# Side-chain swaps in a nanobody against a Rap1a domain protein

The nanobody covered a largely helical surface of the Rap1a immunity protein domain-containing protein from *Celeribacter ethanolicus*, where aliphatic and aromatic side chains lay alongside acidic loop residues. All structures and binding effects were model predictions, and experiments might show otherwise.

Target sequence: MKYVMAAGLTVMCQIGVAQAEDLKTAYVNGCMAEGESPVVCDCAYGVAERTLDPDVIRIAIALSGGNVAAAQTLVVSAGYSGAEDPELIADVMGFARAVEAQCLP

Starting nanobody: QVQLQESGGGSVQAGGSLRLSCVASGSIFGLYRMDWYRQAPGKQRELVAGITTDGHTNYGDFVKGRFTISRDNAKNTVYLQMDSLKPEDTAVYYCAAKVGFSLSSRPSYWGHGTQVTVSS

The predicted pose of the binder on its target:
Amino acid sequence: MKYVMAAGLTVMCQIGVAQAEDLKTAYVNGCMAEGESPVVCDCAYGVAERTLDPDVIRIAIALSGGNVAAAQTLVVSAGYSGAEDPELIADVMGFARAVEAQCLP
Amino acid sequence: QVQLQESGGGSVQAGGSLRLSCVASGSIFGLYRMDWYRQAPGKQRELVAGITTDGHTNYGDFVKGRFTISRDNAKNTVYLQMDSLKPEDTAVYYCAAKVGFSLSSRPSYWGHGTQVTVSS
Repeated sequence: MKYVMAAGLTVMCQIGVAQAEDLKTAYVNGCMAEGESPVVCDCAYGVAERTLDPDVIRIAIALSGGNVAAAQTLVVSAGYSGAEDPELIADVMGFARAVEAQCLP
Repeated sequence: QVQLQESGGGSVQAGGSLRLSCVASGSIFGLYRMDWYRQAPGKQRELVAGITTDGHTNYGDFVKGRFTISRDNAKNTVYLQMDSLKPEDTAVYYCAAKVGFSLSSRPSYWGHGTQVTVSS
């Protein structure tokens, strides 16, 4: 009985730990934590995947999680001049408009 | 992580003007939509004005051109210029910030509020 429980627990823990959070999972979790439905968040990720560089998606995830320091690091490492970089601002606004048109009633 | 501090509230006669300011700290201000909300005693909190990351503005219907929102990204500050004030504008005014990528209709961060009182 103790051997079976210990073996089963070990396998379950290793399997659970081996599954890393991917970009979609991180985005959808952050979106839902801000109060949106899973359906809207899945749709919004589809828009993000088609219209945004993965680095910009990571910036969005960091901001939705309240991690301002990570977001600032990602802005610089992605090659933007800063938070007021015209291309980054255009991505924010373009994404917001596309989600409004495609994902919101 | 983001802290918002309002200032500029006070008492004024009907027809007068006030300018509210809100300084944001600990943030990359340019990626945030900034809003002003207000709440009168016994009323629901309502949107007064908002300004997007790229400077597009919107206003609550009751504003009718009397208020102007603006932002100065170099100072991490958003302003609300309030002209032609009426007694019904008496409320606590709150600064709020929403991440520009966020889909939520609700702001992520709130200031502590500043009182505006308009006497007839």

Residues were numbered sequentially along each chain, without an antibody scheme. Each mutant was made from the best design so far, called the parent, and compared with it.

## Valine in place of Leu103

With valine in place of Leu103 in CDR3, the mutant outperformed the starting design in silico. The shorter side chain kept target Glu36 and Val99 and exchanged Cys31 for Phe95, perhaps fitting this mostly apolar patch more neatly. The swap was carried forward.

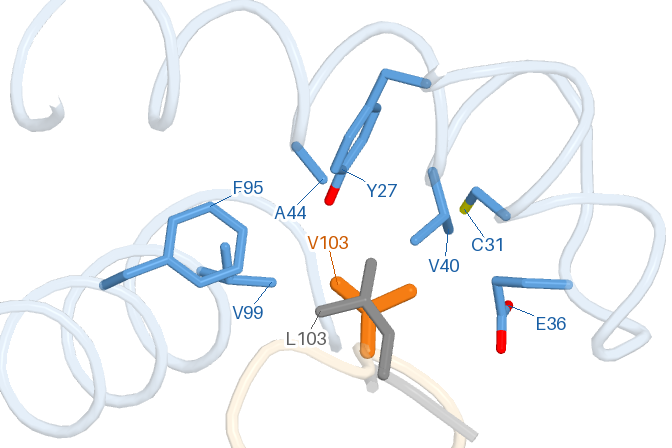
Valine in place of Leu103 near target Glu36, Phe95 and Val99, with the old side chain gray, the new one orange and target residues blue. Only one of the repeated predictions is pictured each time, with dashes for its possible hydrogen bonds; a bond that most other predictions lack is treated as absent in the text.

## Arginine in place of Leu31

Arginine in place of Leu31 in CDR1 was predicted to be severely damaging. Leucine had rested against target Leu63, Ala83 and Leu88, whereas arginine found no lasting partner and the nanobody shifted. A charge probably suited this hydrophobic patch poorly, and the parent was retained.

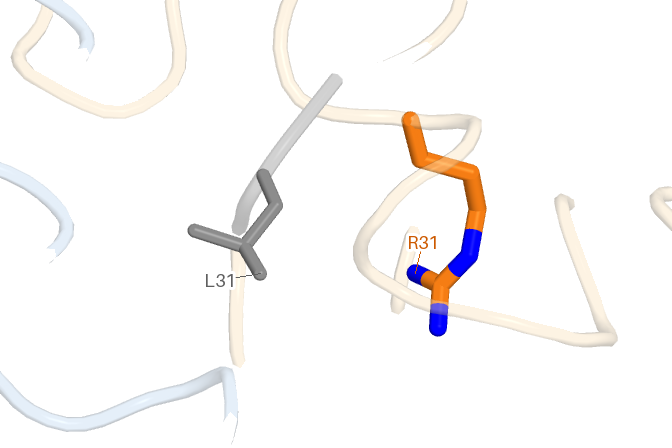
Arginine in place of Leu31, with the old binder superimposed on the new pose.

## Asparagine in place of Thr53, alanine in place of Ser102

Asparagine at CDR2 position 53 and alanine at CDR3 position 102 gave a poorer predicted binder, which was discarded. Residue 53 moved from target Ile89 to Met93, while alanine, lacking a hydroxyl, lost the hydrogen bond to target Glu34. Either change could have been responsible.

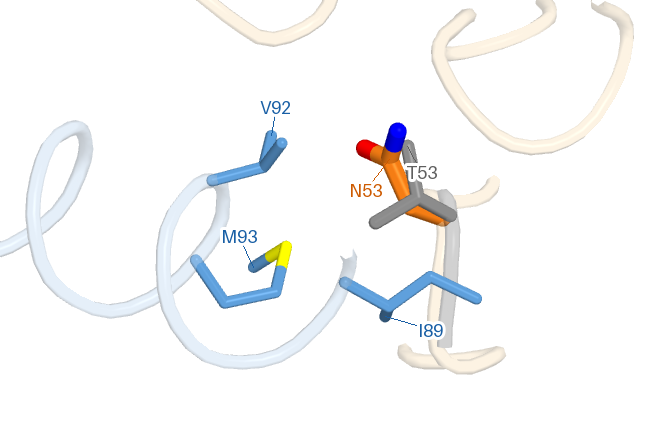
Asparagine in place of Thr53, beside target Ile89, Val92 and Met93.

## Leucine in place of Ile28, serine in place of Gly30

The CDR1 mutant carrying Leu28 and Ser30 was superior by the score and became the parent. Residue 28 traded target Leu63 for Val75. Serine hydrogen-bonded to the backbone of target Ala83 and Glu84, a loop that glycine had only grazed. Those bonds plausibly helped, although neither swap was tested alone.

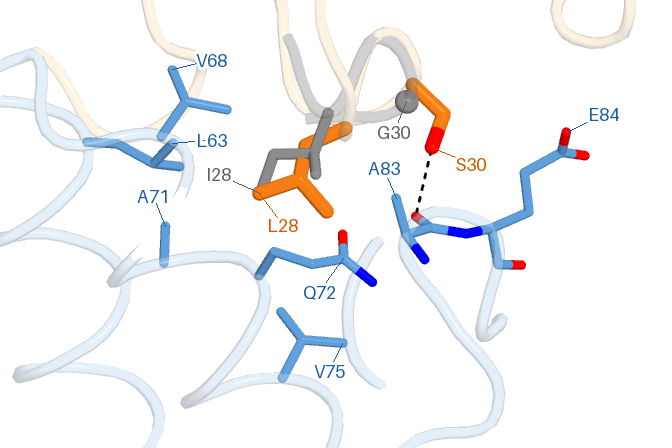
Leucine in place of Ile28 and serine in place of Gly30, near target Val75, Ala83 and Glu84.

## Proline in place of Thr53, lysine in place of Arg106

Proline at position 53 and lysine at CDR3 position 106 were predicted to be tolerated, without gain, and were not kept. Residue 53, which met target Val92 in this parent, moved to Met93, and binder Ser30 lost its bonds to the target backbone. Lysine, like arginine, merely brushed target Glu34.

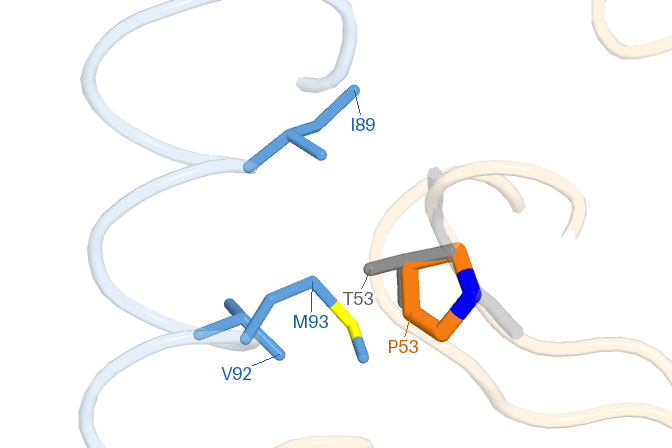
Proline in place of Thr53, with target Ile89, Val92 and Met93.

## Histidine in place of Val103

Histidine in place of Val103 roughly matched the parent in silico. The ring kept target Phe95 and Val99, exchanged Glu36 for Ala44 and hydrogen-bonded to Tyr27. Losses elsewhere, including the hydrogen bonds of binder Ser30, may have offset this gain. Valine stayed.

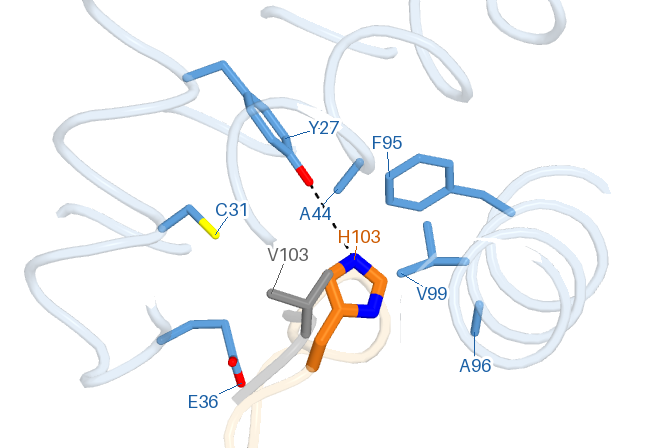
Histidine in place of Val103, among target Tyr27, Ala44, Phe95 and Val99.

## Arginine in place of Phe101

Arginine in place of Phe101 in CDR3 was predicted to destabilize the complex greatly and was rejected. The phenyl ring had nestled among target Leu52, Val56, Ala60, Val92 and Phe95, an apolar pocket presumably hostile to charge. The mutant could not be placed reliably, leaving its contacts unknown.

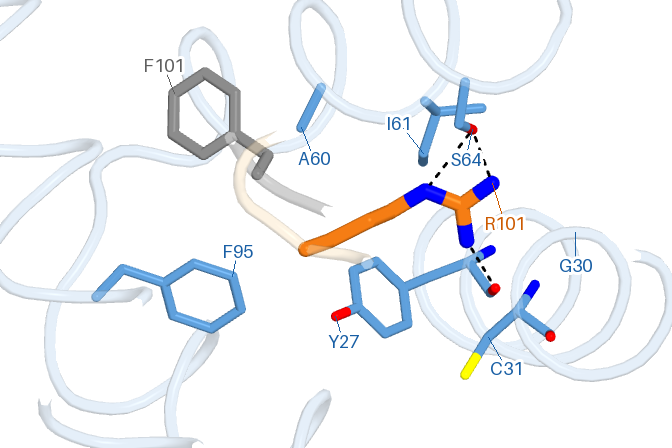
Arginine in place of Phe101, drawn with target Tyr27, Ala60, Ile61 and Phe95.

## Glycine in place of His56, serine in place of Val99

Together, glycine at CDR2 position 56 and serine at CDR3 position 99 were predicted to be advantageous, and both were adopted. Their own contacts did not explain this: residue 56 still had no steady partner, and residue 99 still touched target Leu63. The benefit may have been indirect, since binder Tyr32 and Phe101 now reached that leucine and binder Asp54 formed a salt bridge with target Arg97.

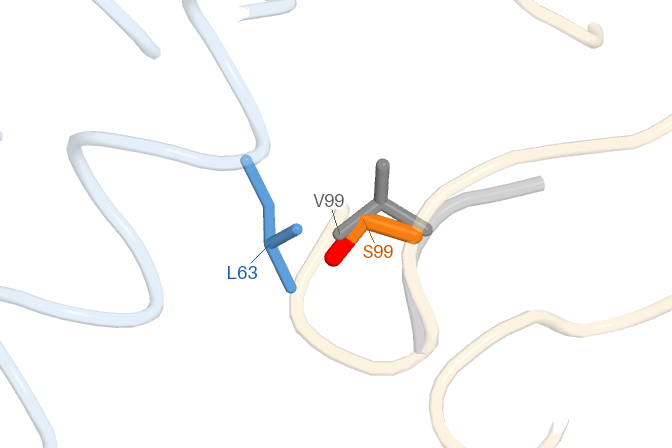
Serine in place of binder Val99, beside target Leu63.

## Histidine in place of Ser30, phenylalanine in place of Gly100

The mutant with His30 in CDR1 and Phe100 in CDR3 underperformed badly in silico and was dropped. Histidine stayed against target Ala83 and Glu84 without serine's hydrogen bonds. Phenylalanine reached target Val92, but binder Leu31 and Tyr32 left target Leu63, suggesting that added bulk disturbed the packing.

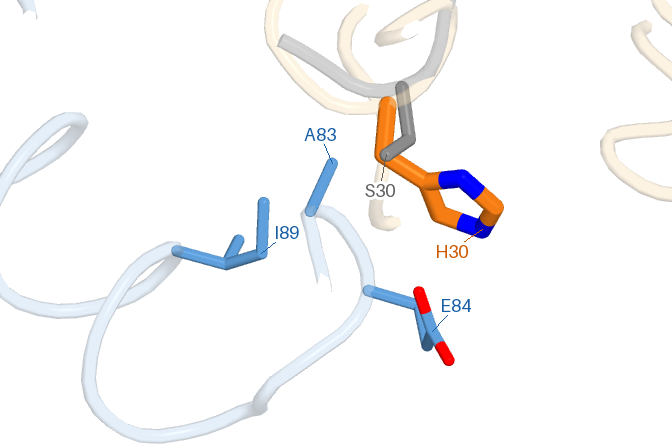
Histidine in place of Ser30, near target Ala83, Glu84 and Ile89.

## Phenylalanine in place of Leu31, tyrosine in place of Phe101

Combining Phe31 with Tyr101 produced a far poorer predicted binder, so the parent stood. The larger residue 31 added target Ile59 and Val75, while tyrosine lost target Leu52. Crowding at the first site or a hydroxyl in the apolar pocket at the second could have outweighed the extra contacts.

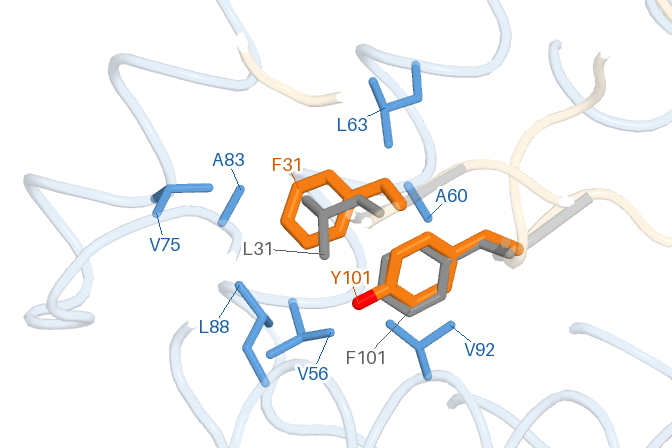
Phenylalanine in place of Leu31 and tyrosine in place of Phe101, with target Leu63, Leu88, Val92 and Phe95.

## Leucine in place of Thr52, arginine in place of Lys98

Leucine at CDR2 position 52 and arginine at CDR3 position 98 left predicted binding essentially unchanged. Leucine lay against target Met93 as threonine had, and neither basic residue engaged the target steadily. The swaps were not adopted.

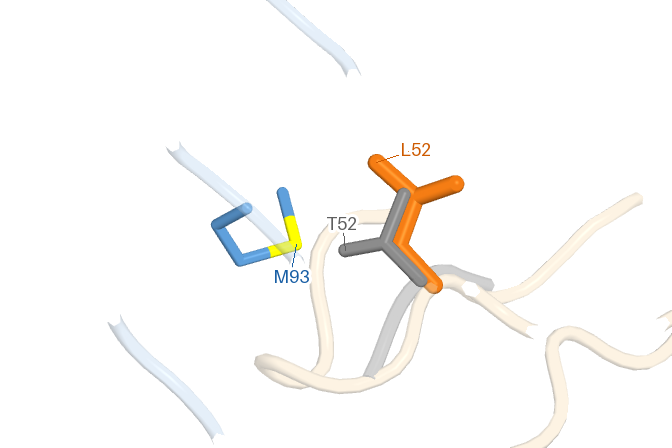
Leucine in place of Thr52, beside target Met93.

## Threonine in place of Arg33

Threonine in place of Arg33 in CDR1 was about level with the parent by the score. Neither side chain made a persistent target contact, which probably explained the indifference. Arginine remained.

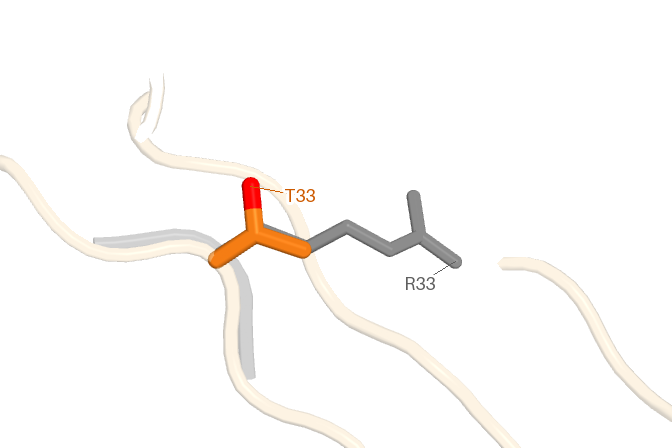
Threonine in place of Arg33, with no target residue near enough to draw.

## Arginine in place of Ser27, aspartate in place of Gly100

Arg27 in CDR1 paired with Asp100 in CDR3 was far inferior by the score and was set aside. Arginine touched target Gln72 but lost serine's hydrogen bond to it. Aspartate brought a charge against apolar target Met93, possibly at a cost in desolvation, and binder Val103 lost target Phe95.

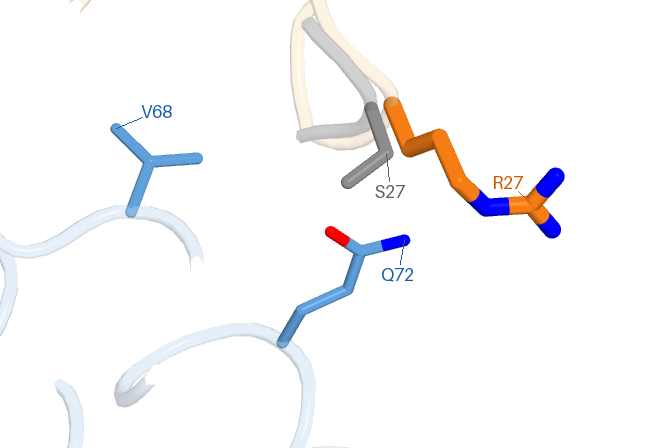
Arginine in place of Ser27, near target Val68 and Gln72.

## Tryptophan in place of Leu28, phenylalanine in place of Ser99

Introducing Trp28 and Phe99 was predicted to destabilize the complex markedly, and neither was kept. Tryptophan added target Leu63 and Val75, and phenylalanine added Ala60. However, binder Leu31 lost target Leu63 and Ala83, and binder Ser27 lost its hydrogen bond, as though the rings had displaced better-fitting neighbors.

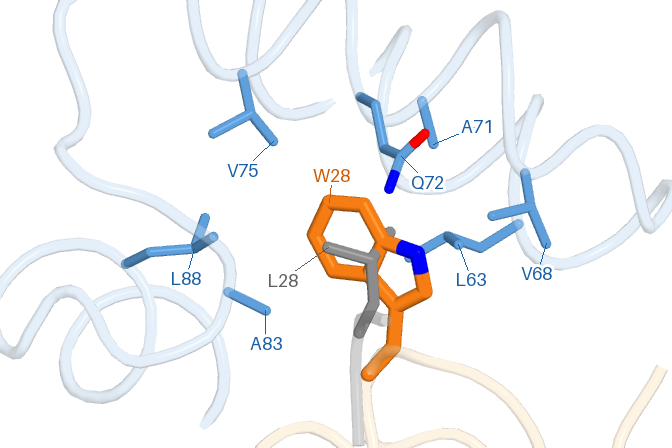
Tryptophan in place of Leu28, among target Leu63, Val68, Gln72 and Val75.

## Tryptophan in place of Asp54

Tryptophan in place of Asp54 in CDR2 was predicted to be tolerated, but brought no advantage. It gave up the salt bridge to target Arg97 and spread across Val92, Met93 and Ala96, so hydrophobic contact may have compensated for the lost charge pair. Aspartate was retained.

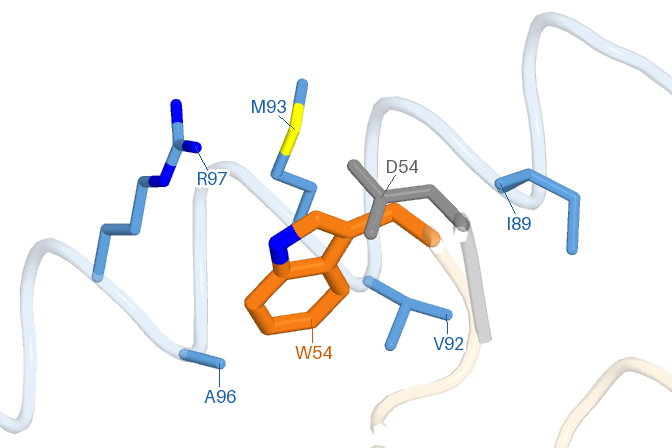
Tryptophan in place of Asp54, with target Val92, Met93, Ala96 and Arg97.

## Isoleucine in place of Leu31, asparagine in place of Gly100

With Ile31 and Asn100, the mutant underperformed the parent by a wide margin in silico. Isoleucine, branching closer to the backbone, kept target Ala83 but lost Leu63 and Leu88. Asparagine met target Val92, while binder Tyr32 also lost target Leu63. The two swaps' effects could not be separated, and both were discarded.

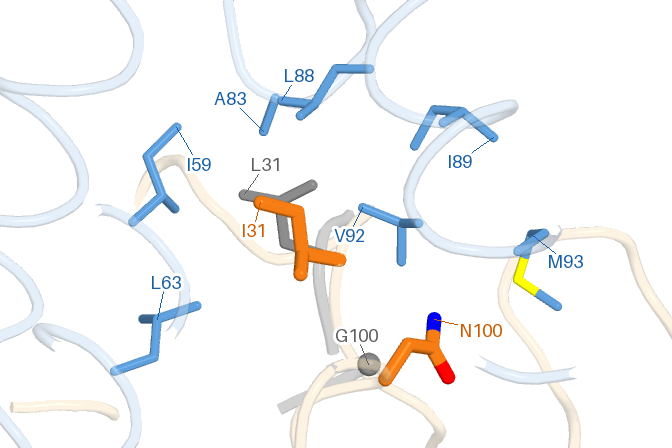
Isoleucine in place of Leu31 and asparagine in place of Gly100, near target Leu63, Ala83, Leu88 and Val92.

## The final design and the target's preferences

The best design carried Leu28, Ser30, Gly56, Ser99 and Val103. It was a far better predicted binder than the starting nanobody, and its interface was modelled with confidence.

Final nanobody: QVQLQESGGGSVQAGGSLRLSCVASGSLFSLYRMDWYRQAPGKQRELVAGITTDGGTNYGDFVKGRFTISRDNAKNTVYLQMDSLKPEDTAVYYCAAKSGFSVSSRPSYWGHGTQVTVSS

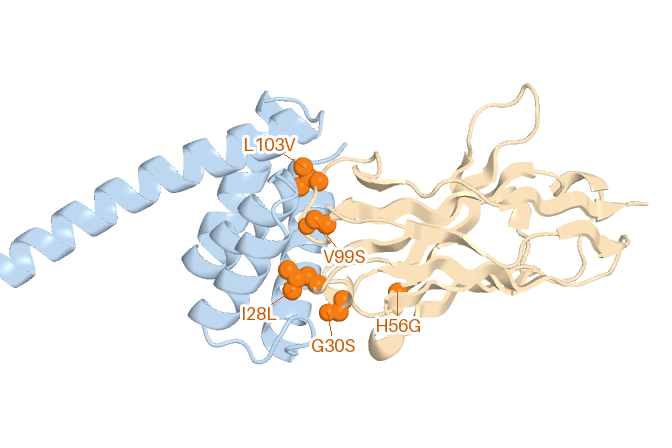
The final complex, with the target pale blue, the binder pale orange and side chains differing from the start as orange spheres.

The predictions favored a hydrophobic center, with binder Leu31 against target Leu63, Ala83 and Leu88, and binder Phe101 in the pocket lined by target Val56, Ala60, Val92 and Phe95. Flanking these, the nanobody did best with leucine at 28 and valine or histidine at 103. Its serines at 27, 30 and 102 supplied hydrogen bonds to target Gln72, the Ala83–Glu84 backbone and Glu34, respectively, while its position 54 accepted either a salt-bridging acid or a broad aromatic ring.

The predictions most clearly disfavored arginine at binder positions 31 and 101. Paired swaps also argued, less directly, against replacing Gly100 or adding aromatic bulk around target Leu63, where extra contacts accompanied much weaker predicted binding.